# Shaping a nanobody against a DUF493 protein

A surface that mixes charged side chains, exposed backbone and nonpolar patches poses a problem of chemical balance. A binder gains by shielding nonpolar groups from water, but pays for each polar group it buries without a partner. The DUF493 domain-containing protein from Flavobacteriaceae presents such a site, built from helices, loops and a strand.

Target sequence: MKTEQELQEFYERLKNELLETTVFPTKYLYKFIIPNEDSKLVQLEEVFKGTDAKITIKDSSKAKYKGVSVEITLQNPDEVIAYYKAAGKVEGILSL

Starting nanobody (VHH): EVQLVESGGGLVQAGGSLRLSCVASGINIGDYSLAWYRQPPGNERDWVATIGTNYIVYADSVKGRFTVSRDNAKNTLYLQMNSLEPEDTATYYCWDNRNRIWGQGTLVTVSS

The predicted pose of the binder on its target:
Amino acid sequence: MKTEQELQEFYERLKNELLETTVFPTKYLYKFIIPNEDSKLVQLEEVFKGTDAKITIKDSSKAKYKGVSVEITLQNPDEVIAYYKAAGKVEGILSL
Amino acid sequence: EVQLVESGGGLVQAGGSLRLSCVASGINIGDYSLAWYRQPPGNERDWVATIGTNYIVYADSVKGRFTVSRDNAKNTLYLQMNSLEPEDTATYYCWDNRNRIWGQGTLVTVSS
Repeated sequence: MKTEQELQEFYERLKNELLETTVFPTKYLYKFIIPNEDSKLVQLEEVFKGTDAKITIKDSSKAKYKGVSVEITLQNPDEVIAYYKAAGKVEGILSL
Repeated sequence: EVQLVESGGGLVQAGGSLRLSCVASGINIGDYSLAWYRQPPGNERDWVATIGTNYIVYADSVKGRFTVSRDNAKNTLYLQMNSLEPEDTATYYCWDNRNRIWGQGTLVTVSS
């Protein structure tokens, strides 16, 4: 579990890395791990509702967690961070 | 045809307030993820805020000073800007995340 300060430092580092390594607009791939609960999946899907995102769920039969991949075209590094922030509100989520 | 039309820009003194509007046509704004961006003179467009169907996220530089809202009946997205600083000077655009369409922009100038 990260503090708000640790999250802010992570986002700043990510933005700088993206500015140095990535040409925007780009197809960005999020990889999330969530508890295997329908409410968590719905919450995560709502983050990307109304966008061009393609969401893929890795089915595990009785696993405790679900893998969720989201491919979305983004305009700049701040937009990348915006979706990490929105997805981060899902309790128990891990962003890979 | 999807269109986004921004308005409400103008000249304002530092510390002042201004409300921008983005009127949409061709979509029902309540079903879409939208964003505000701004382009300072001579610079690239910077993200300001994203409003999803049930959440809002702000850039750190505007958090606490800017508020995004929508009025579904008027099919309009708003950006309320308070405590304006000269660094907020930019052309402001609304953005449709699904259709990938920009508005024409509205210029905000904040004088010292």

All structures and binding changes here are computed, not measured in the laboratory. Residues are numbered sequentially along each chain, not by an antibody convention. Each step mutates the template, the best design so far.

Step 1. The outcome of R100Q, in CDR3, is a large predicted gain in binding. The starting nanobody cannot be placed reliably on the target, whereas the mutant rests Q100 against target T73 and hydrogen-bonds to target Q75. With no dependable earlier structure, the contacts cannot show why arginine fares worse. The mutant becomes the template.

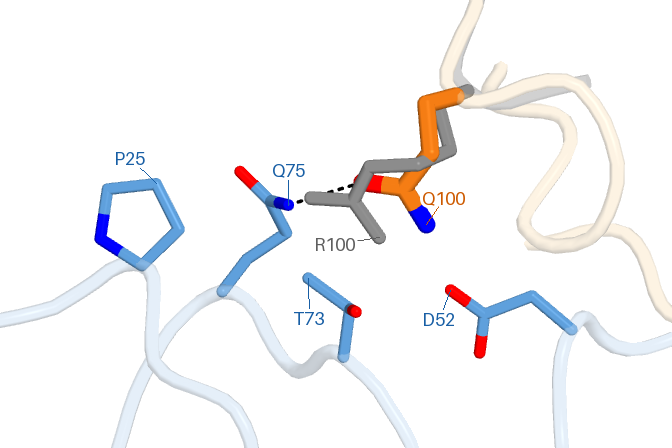
R100Q near target D52, T73 and Q75, with the old side chain gray, the new one orange and target residues blue. Only one of the repeated predictions is pictured each time, with dashes for its possible hydrogen bonds; only those that persist from model to model count as bonds in the text.

Step 2. When T53V/Y55F is introduced into CDR2, the complex is predicted to be tighter. V53 stays against target K49 but gives up threonine's hydrogen bond to target E46, which binder N54 now engages. F55 loses tyrosine's bond to the target V47 backbone, keeps contact with V47 and A86, and adds Y83. Binder D60 also loses its bond to target Q8. A better nonpolar fit may outweigh the lost bonds, although this step cannot separate the mutations. Both are kept.

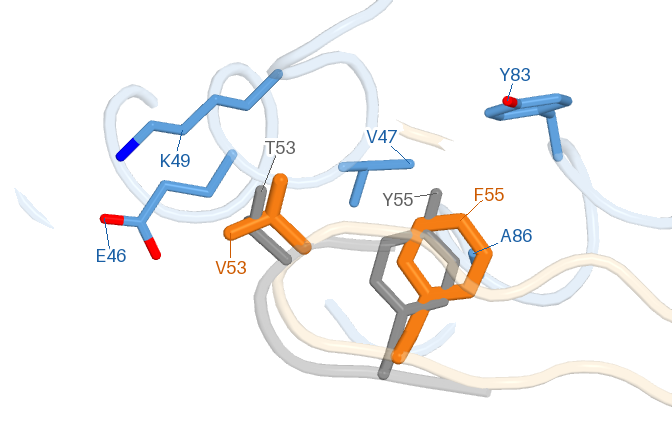
T53V/Y55F with target E46, V47, K49, Y83 and A86.

Step 3. For D31L/Q100Y, predicted binding is greatly weakened relative to the template. The nanobody docks differently. In CDR1, D31 only grazes target G50, but L31 lies against target F10, R13, L14 and E17. Y100 merely brushes target K31, in place of glutamine's contacts with T73 and Q75. An exposed leucine may favor another patch while tyrosine loosens the original hold. The template stands.

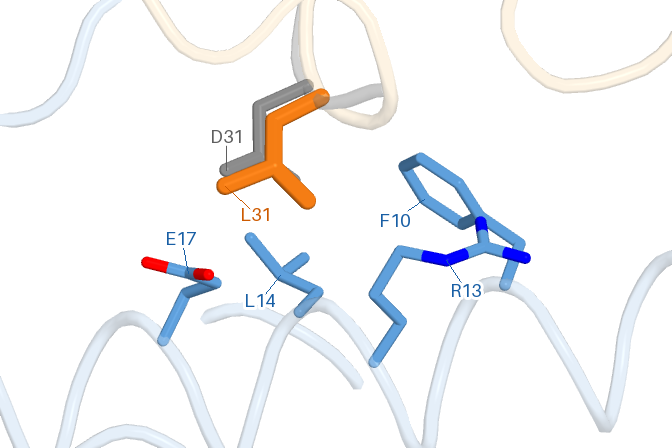
D31L near target F10, R13, L14 and E17, with the old binder laid onto the new pose.

Step 4. The outcome of N54S, in CDR2, is no real change in predicted binding. Asparagine hydrogen-bonds to target E46, while the shorter serine scarcely reaches E46 and V47. The bond seems to be worth little, perhaps because water serves the glutamate equally well. The template retains N54.

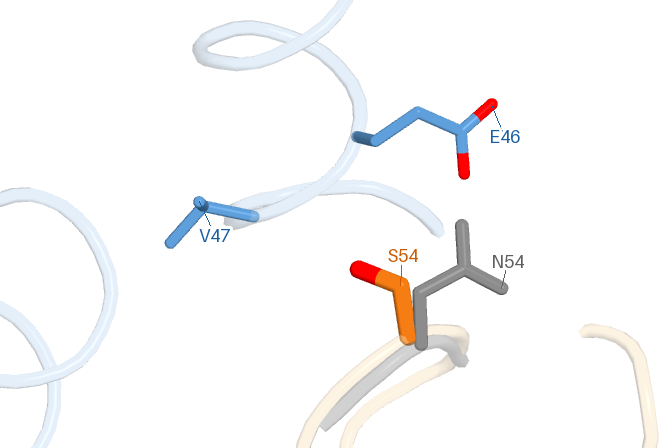
N54S beside target E46 and V47.

Step 5. When N97Q/Q100R is introduced into CDR3, the modelled complex is tighter. Q97 preserves asparagine's contact with target T51 and its bonds to the backbone of D52 and T73. One methylene longer, it also reaches I72 and makes a further bond to D52. R100 remains against T73 and trades the Q75 bond for a hydrogen bond to T73 and a salt bridge with D52. Elsewhere, binder Y37 bonds to target N76 and binder T50 meets target Y83, while binder Y37 and W102 leave Q75. Arginine, removed in step 1, thus appears to suit this position once its surroundings change. Both mutations are carried forward.

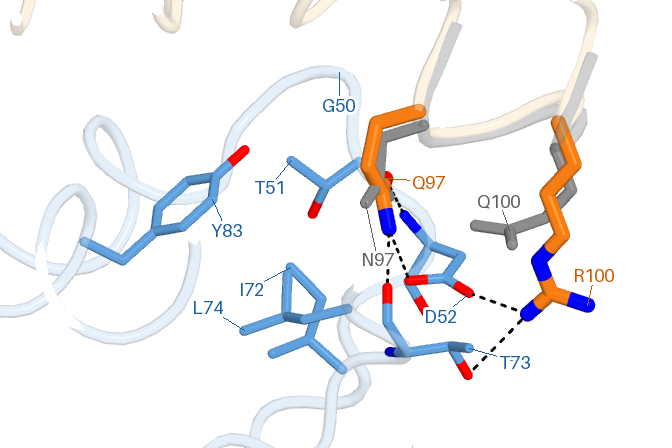
N97Q/Q100R with target T51, D52, I72 and T73.

Step 6. For Y32F/V57I, predicted binding is essentially unchanged relative to the template. Either ring at CDR1 position 32 only skims target G50, and isoleucine at CDR2 position 57 lies against target A82 and K85 just as valine does. These conservative changes seem to offer the target nothing new, and neither is adopted.

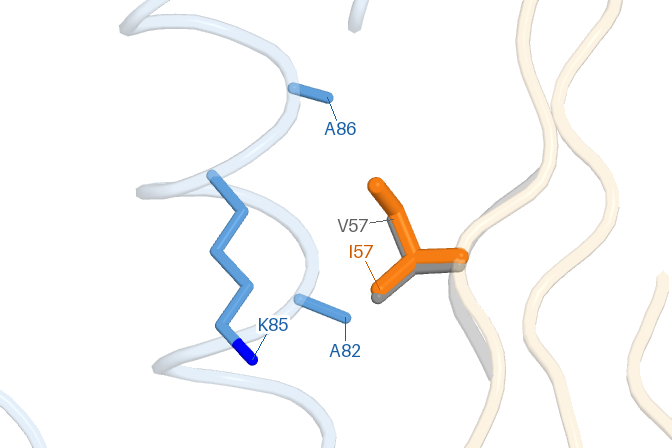
V57I beside target A82, K85 and A86.

Step 7. The outcome of Y32F/V57N is a large predicted loss of binding. F32 still skims target G50, but N57 replaces valine's packing against target A82 and K85 with a bond to the A82 backbone. Binder T50 leaves target Y83, and binder R100 loses its salt bridge and hydrogen bond. Since step 6 also contains Y32F, the comparison implicates asparagine: this stretch of helix apparently prefers a nonpolar partner. The pair is discarded.

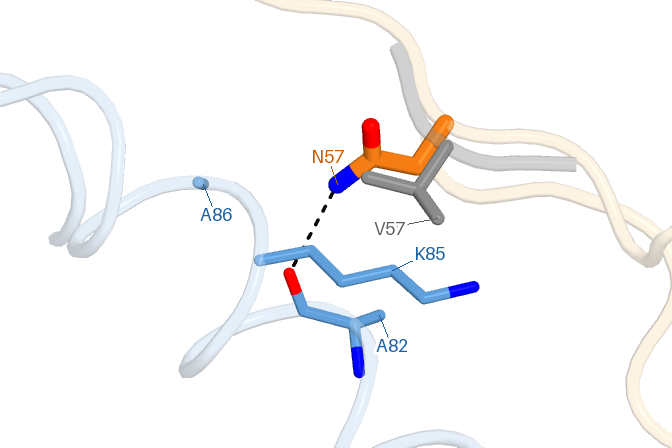
V57N beside target A82, K85 and A86.

Step 8. When S33R/F55T is introduced, the complex is predicted to be much weaker, and no reliable docking remains. In the template, S33 of CDR1 makes a backbone-to-backbone hydrogen bond with target G50 and also bonds to Y83, while F55 covers target V47, Y83 and A86. Arginine may be too bulky for the first site and threonine too small for the second, but their effects cannot be separated. Neither is kept.

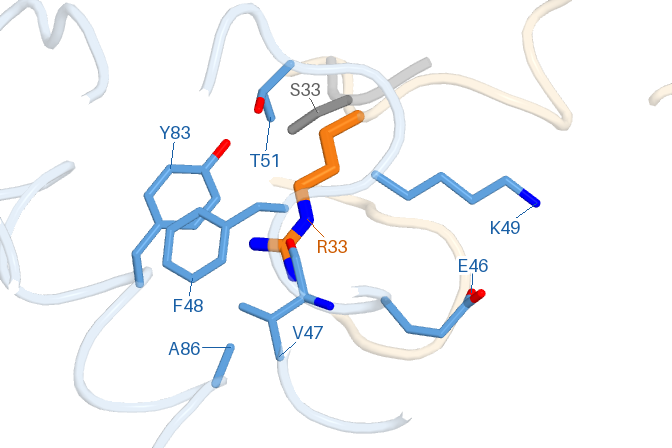
S33R near target V47, K49, T51 and Y83, with the variant laid onto the earlier design's pose.

Step 9. For F55L/V57I, computed binding falls far below that of the template. L55 touches target V47 and A86 but misses Y83, and I57 retains A82 but not K85. Binder S33 and T50 also lose Y83. In the framework, Y37 exchanges its bond to target N76 for contact with Q75, and W47 meets target E79. Because V57I is tolerated in step 6, leucine is the likelier cause, perhaps because it lacks the ring's reach and flat face. The template stands.

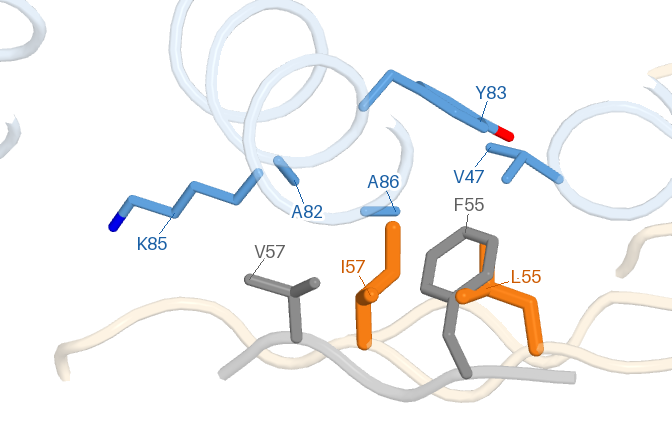
F55L/V57I with target V47, A82, Y83, K85 and A86.

Step 10. The outcome of S33V/N54L is a predicted loss of binding. V33 keeps the backbone bond to target G50 and touches T51, but has no hydroxyl to offer Y83. L54 lies against target E46 and V47 without asparagine's hydrogen bond. Binder T50 and Q97 lose target Y83 and I72, respectively. Step 4 suggests that the E46 bond is dispensable, which casts suspicion on S33V without clearing leucine. Both are dropped.

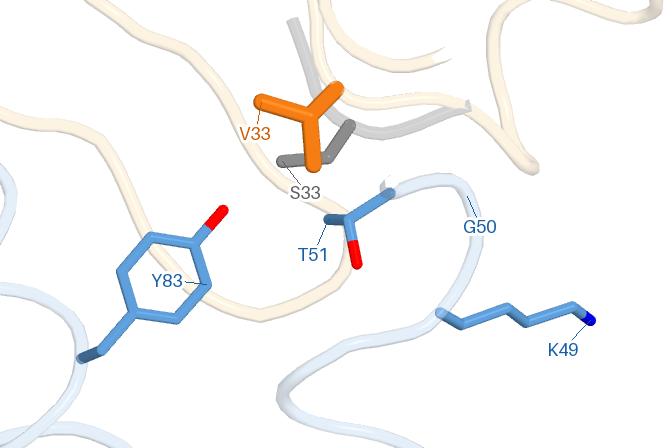
S33V with target K49, G50, T51 and Y83.

Step 11. When F55G is introduced, the modelled complex is much weaker. Glycine has no side chain to cover target V47, Y83 and A86, and the nanobody shifts until G55 just grazes target L94. Binder Y37, T50 and V57 lose their respective contacts with target E79, Y83 and A82. This single mutation suggests that the ring helps seat the wider interface. F55 stays.

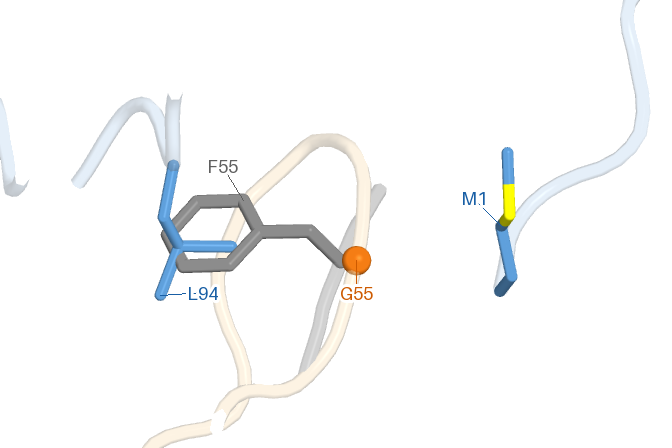
F55G with target M1 and L94, with the old binder laid onto the new pose.

Step 12. For T50W/Q97Y, predicted binding is sharply reduced relative to the template. In CDR2, W50 touches target A82 as well as Y83, but binder S33 and F55 both lose Y83. Y97 keeps target T51 and bonds to E79, abandoning D52, I72 and T73. New contacts elsewhere, including a bond from binder S33 to the target K49 backbone, do not compensate. The two large rings may crowd out better-matched interactions, and neither is retained.

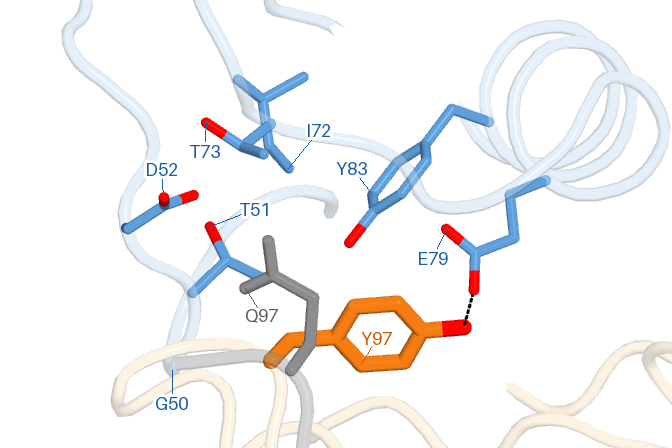
Q97Y with target T51, D52, I72, T73, E79 and Y83.

Step 13. The outcome of Q97K/R100S is a large loss of computed binding. K97 keeps target T51 and the T73 backbone bond, touches Y83 and forms a salt bridge with E79, but releases D52 and I72. S100, unlike arginine, makes no lasting contact. Binder T50 and N54 also lose target Y83 and E46. The new charge pair apparently cannot repay these losses, notably the departure of both CDR3 residues from D52. The template is unchanged.

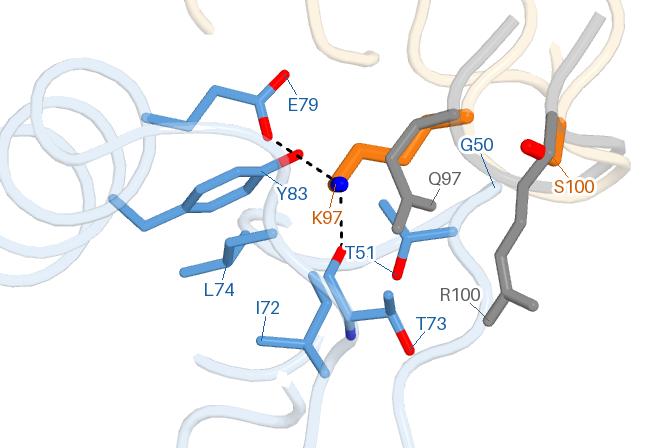
Q97K/R100S with target T51, I72, T73, E79 and Y83.

Step 14. When F55Y is introduced, the complex is predicted to be much weaker. Tyrosine regains its bond to the target V47 backbone and still touches V47 and A86, but both it and binder T50 lose Y83. This reversal isolates one mutation from step 2 and supports a role for phenylalanine in that gain. Satisfying the added hydroxyl probably holds the ring away from its best packing. F55 is retained.

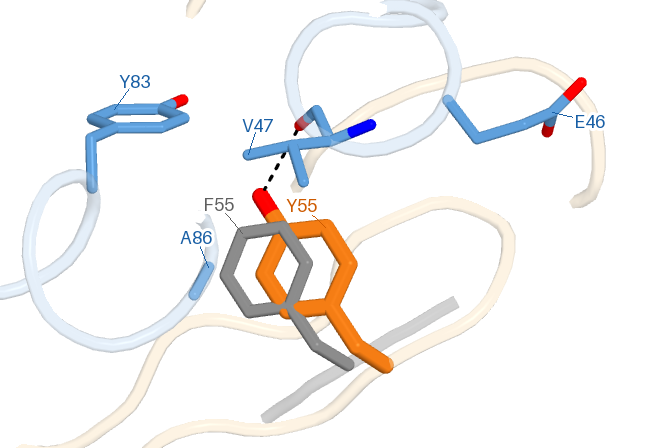
F55Y with target E46, V47, Y83 and A86.

Step 15. For D31L/R100H, predicted binding is far weaker than the template's. As in step 3, the docking changes, and position 31 moves from the edge of target G50 to F10, R13, L14 and E17. Histidine, shorter than arginine and mostly neutral, holds neither target D52 nor T73. The recurrence suggests that leucine favors the other patch, though both steps also alter position 100. Neither mutation is kept.

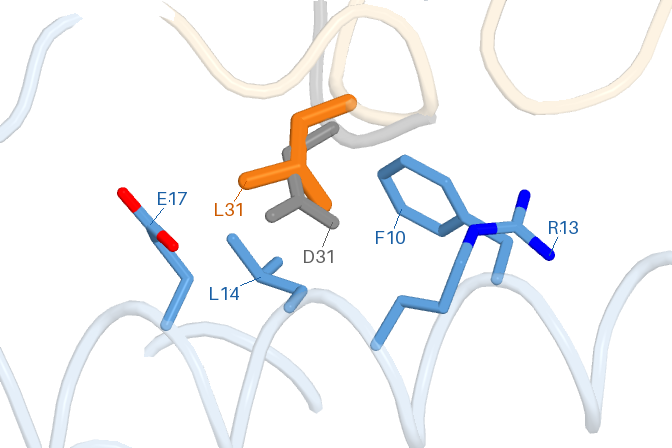
D31L beside target F10, R13, L14 and E17, with the old binder superimposed on the new pose.

Step 16. The outcome of D31E/S33P is a predicted loss of binding. E31, like aspartate, hardly reaches target G50. P33 rests against target G50 and T51 but, lacking both an amide hydrogen and a hydroxyl, makes neither of serine's bonds, so it is the likelier cause. Binder Y37, T50 and Q97 lose contacts with target E79, Y83 and T51, and new CDR2 contacts with target E46, A86 and K89 do not make up the difference. The template stands.

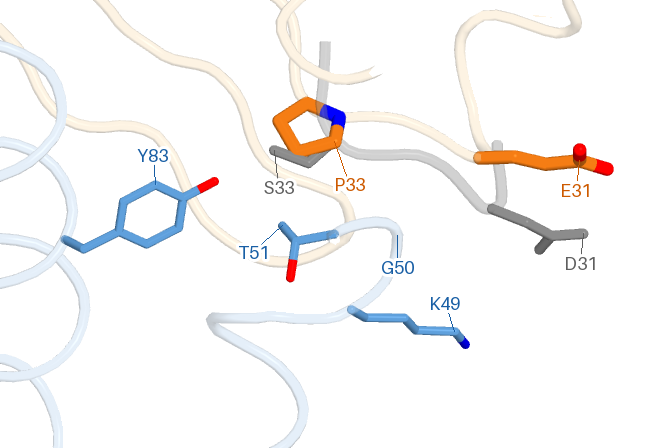
D31E/S33P with target K49, G50, T51 and Y83.

The best design is the template established in step 5, which has a confidently modelled interface and is predicted to bind far better than the start. Its net mutations are T53V/Y55F/N97Q, since position 100 has returned to arginine.

Final sequence: EVQLVESGGGLVQAGGSLRLSCVASGINIGDYSLAWYRQPPGNERDWVATIGVNFIVYADSVKGRFTVSRDNAKNTLYLQMNSLEPEDTATYYCWDQRNRIWGQGTLVTVSS

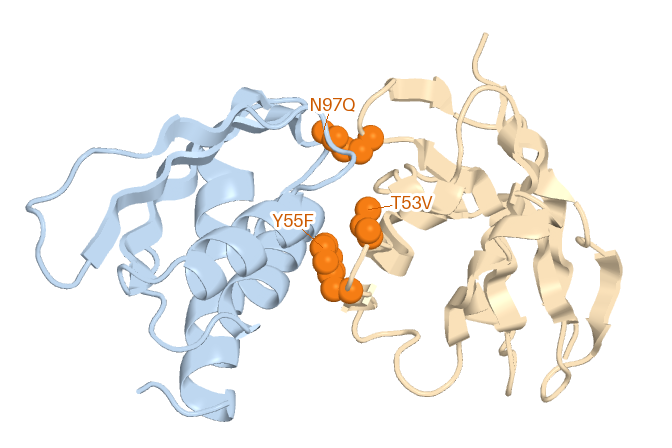
The final complex, with the target pale blue, the binder pale orange and the side chains that differ from the start as orange spheres.

The predictions favor a binder that makes nonpolar contact with the target's helices. Position 55 calls for phenylalanine against target V47, Y83 and A86, and position 57 for valine or isoleucine against A82 and K85. Small residues, S33 and T50, complete the contacts around target Y83, which are disturbed in most of the variants predicted to be weaker. Framework Y37 and W47 add contacts nearby, while positions 32 and 54 tolerate conservative changes.

At the adjoining loop and strand, the predictions favor polar partners: S33 bonded to the target G50 backbone, and Q97 with R100 engaging target D52 and T73. They disfavor a smaller or hydroxyl-bearing residue at 55 and asparagine at 57. On the less certain evidence of paired mutations, they also disfavor leucine at 31, replacement of S33, large rings at 50 and 97, and trading the contacts with target D52 for new ones with E79.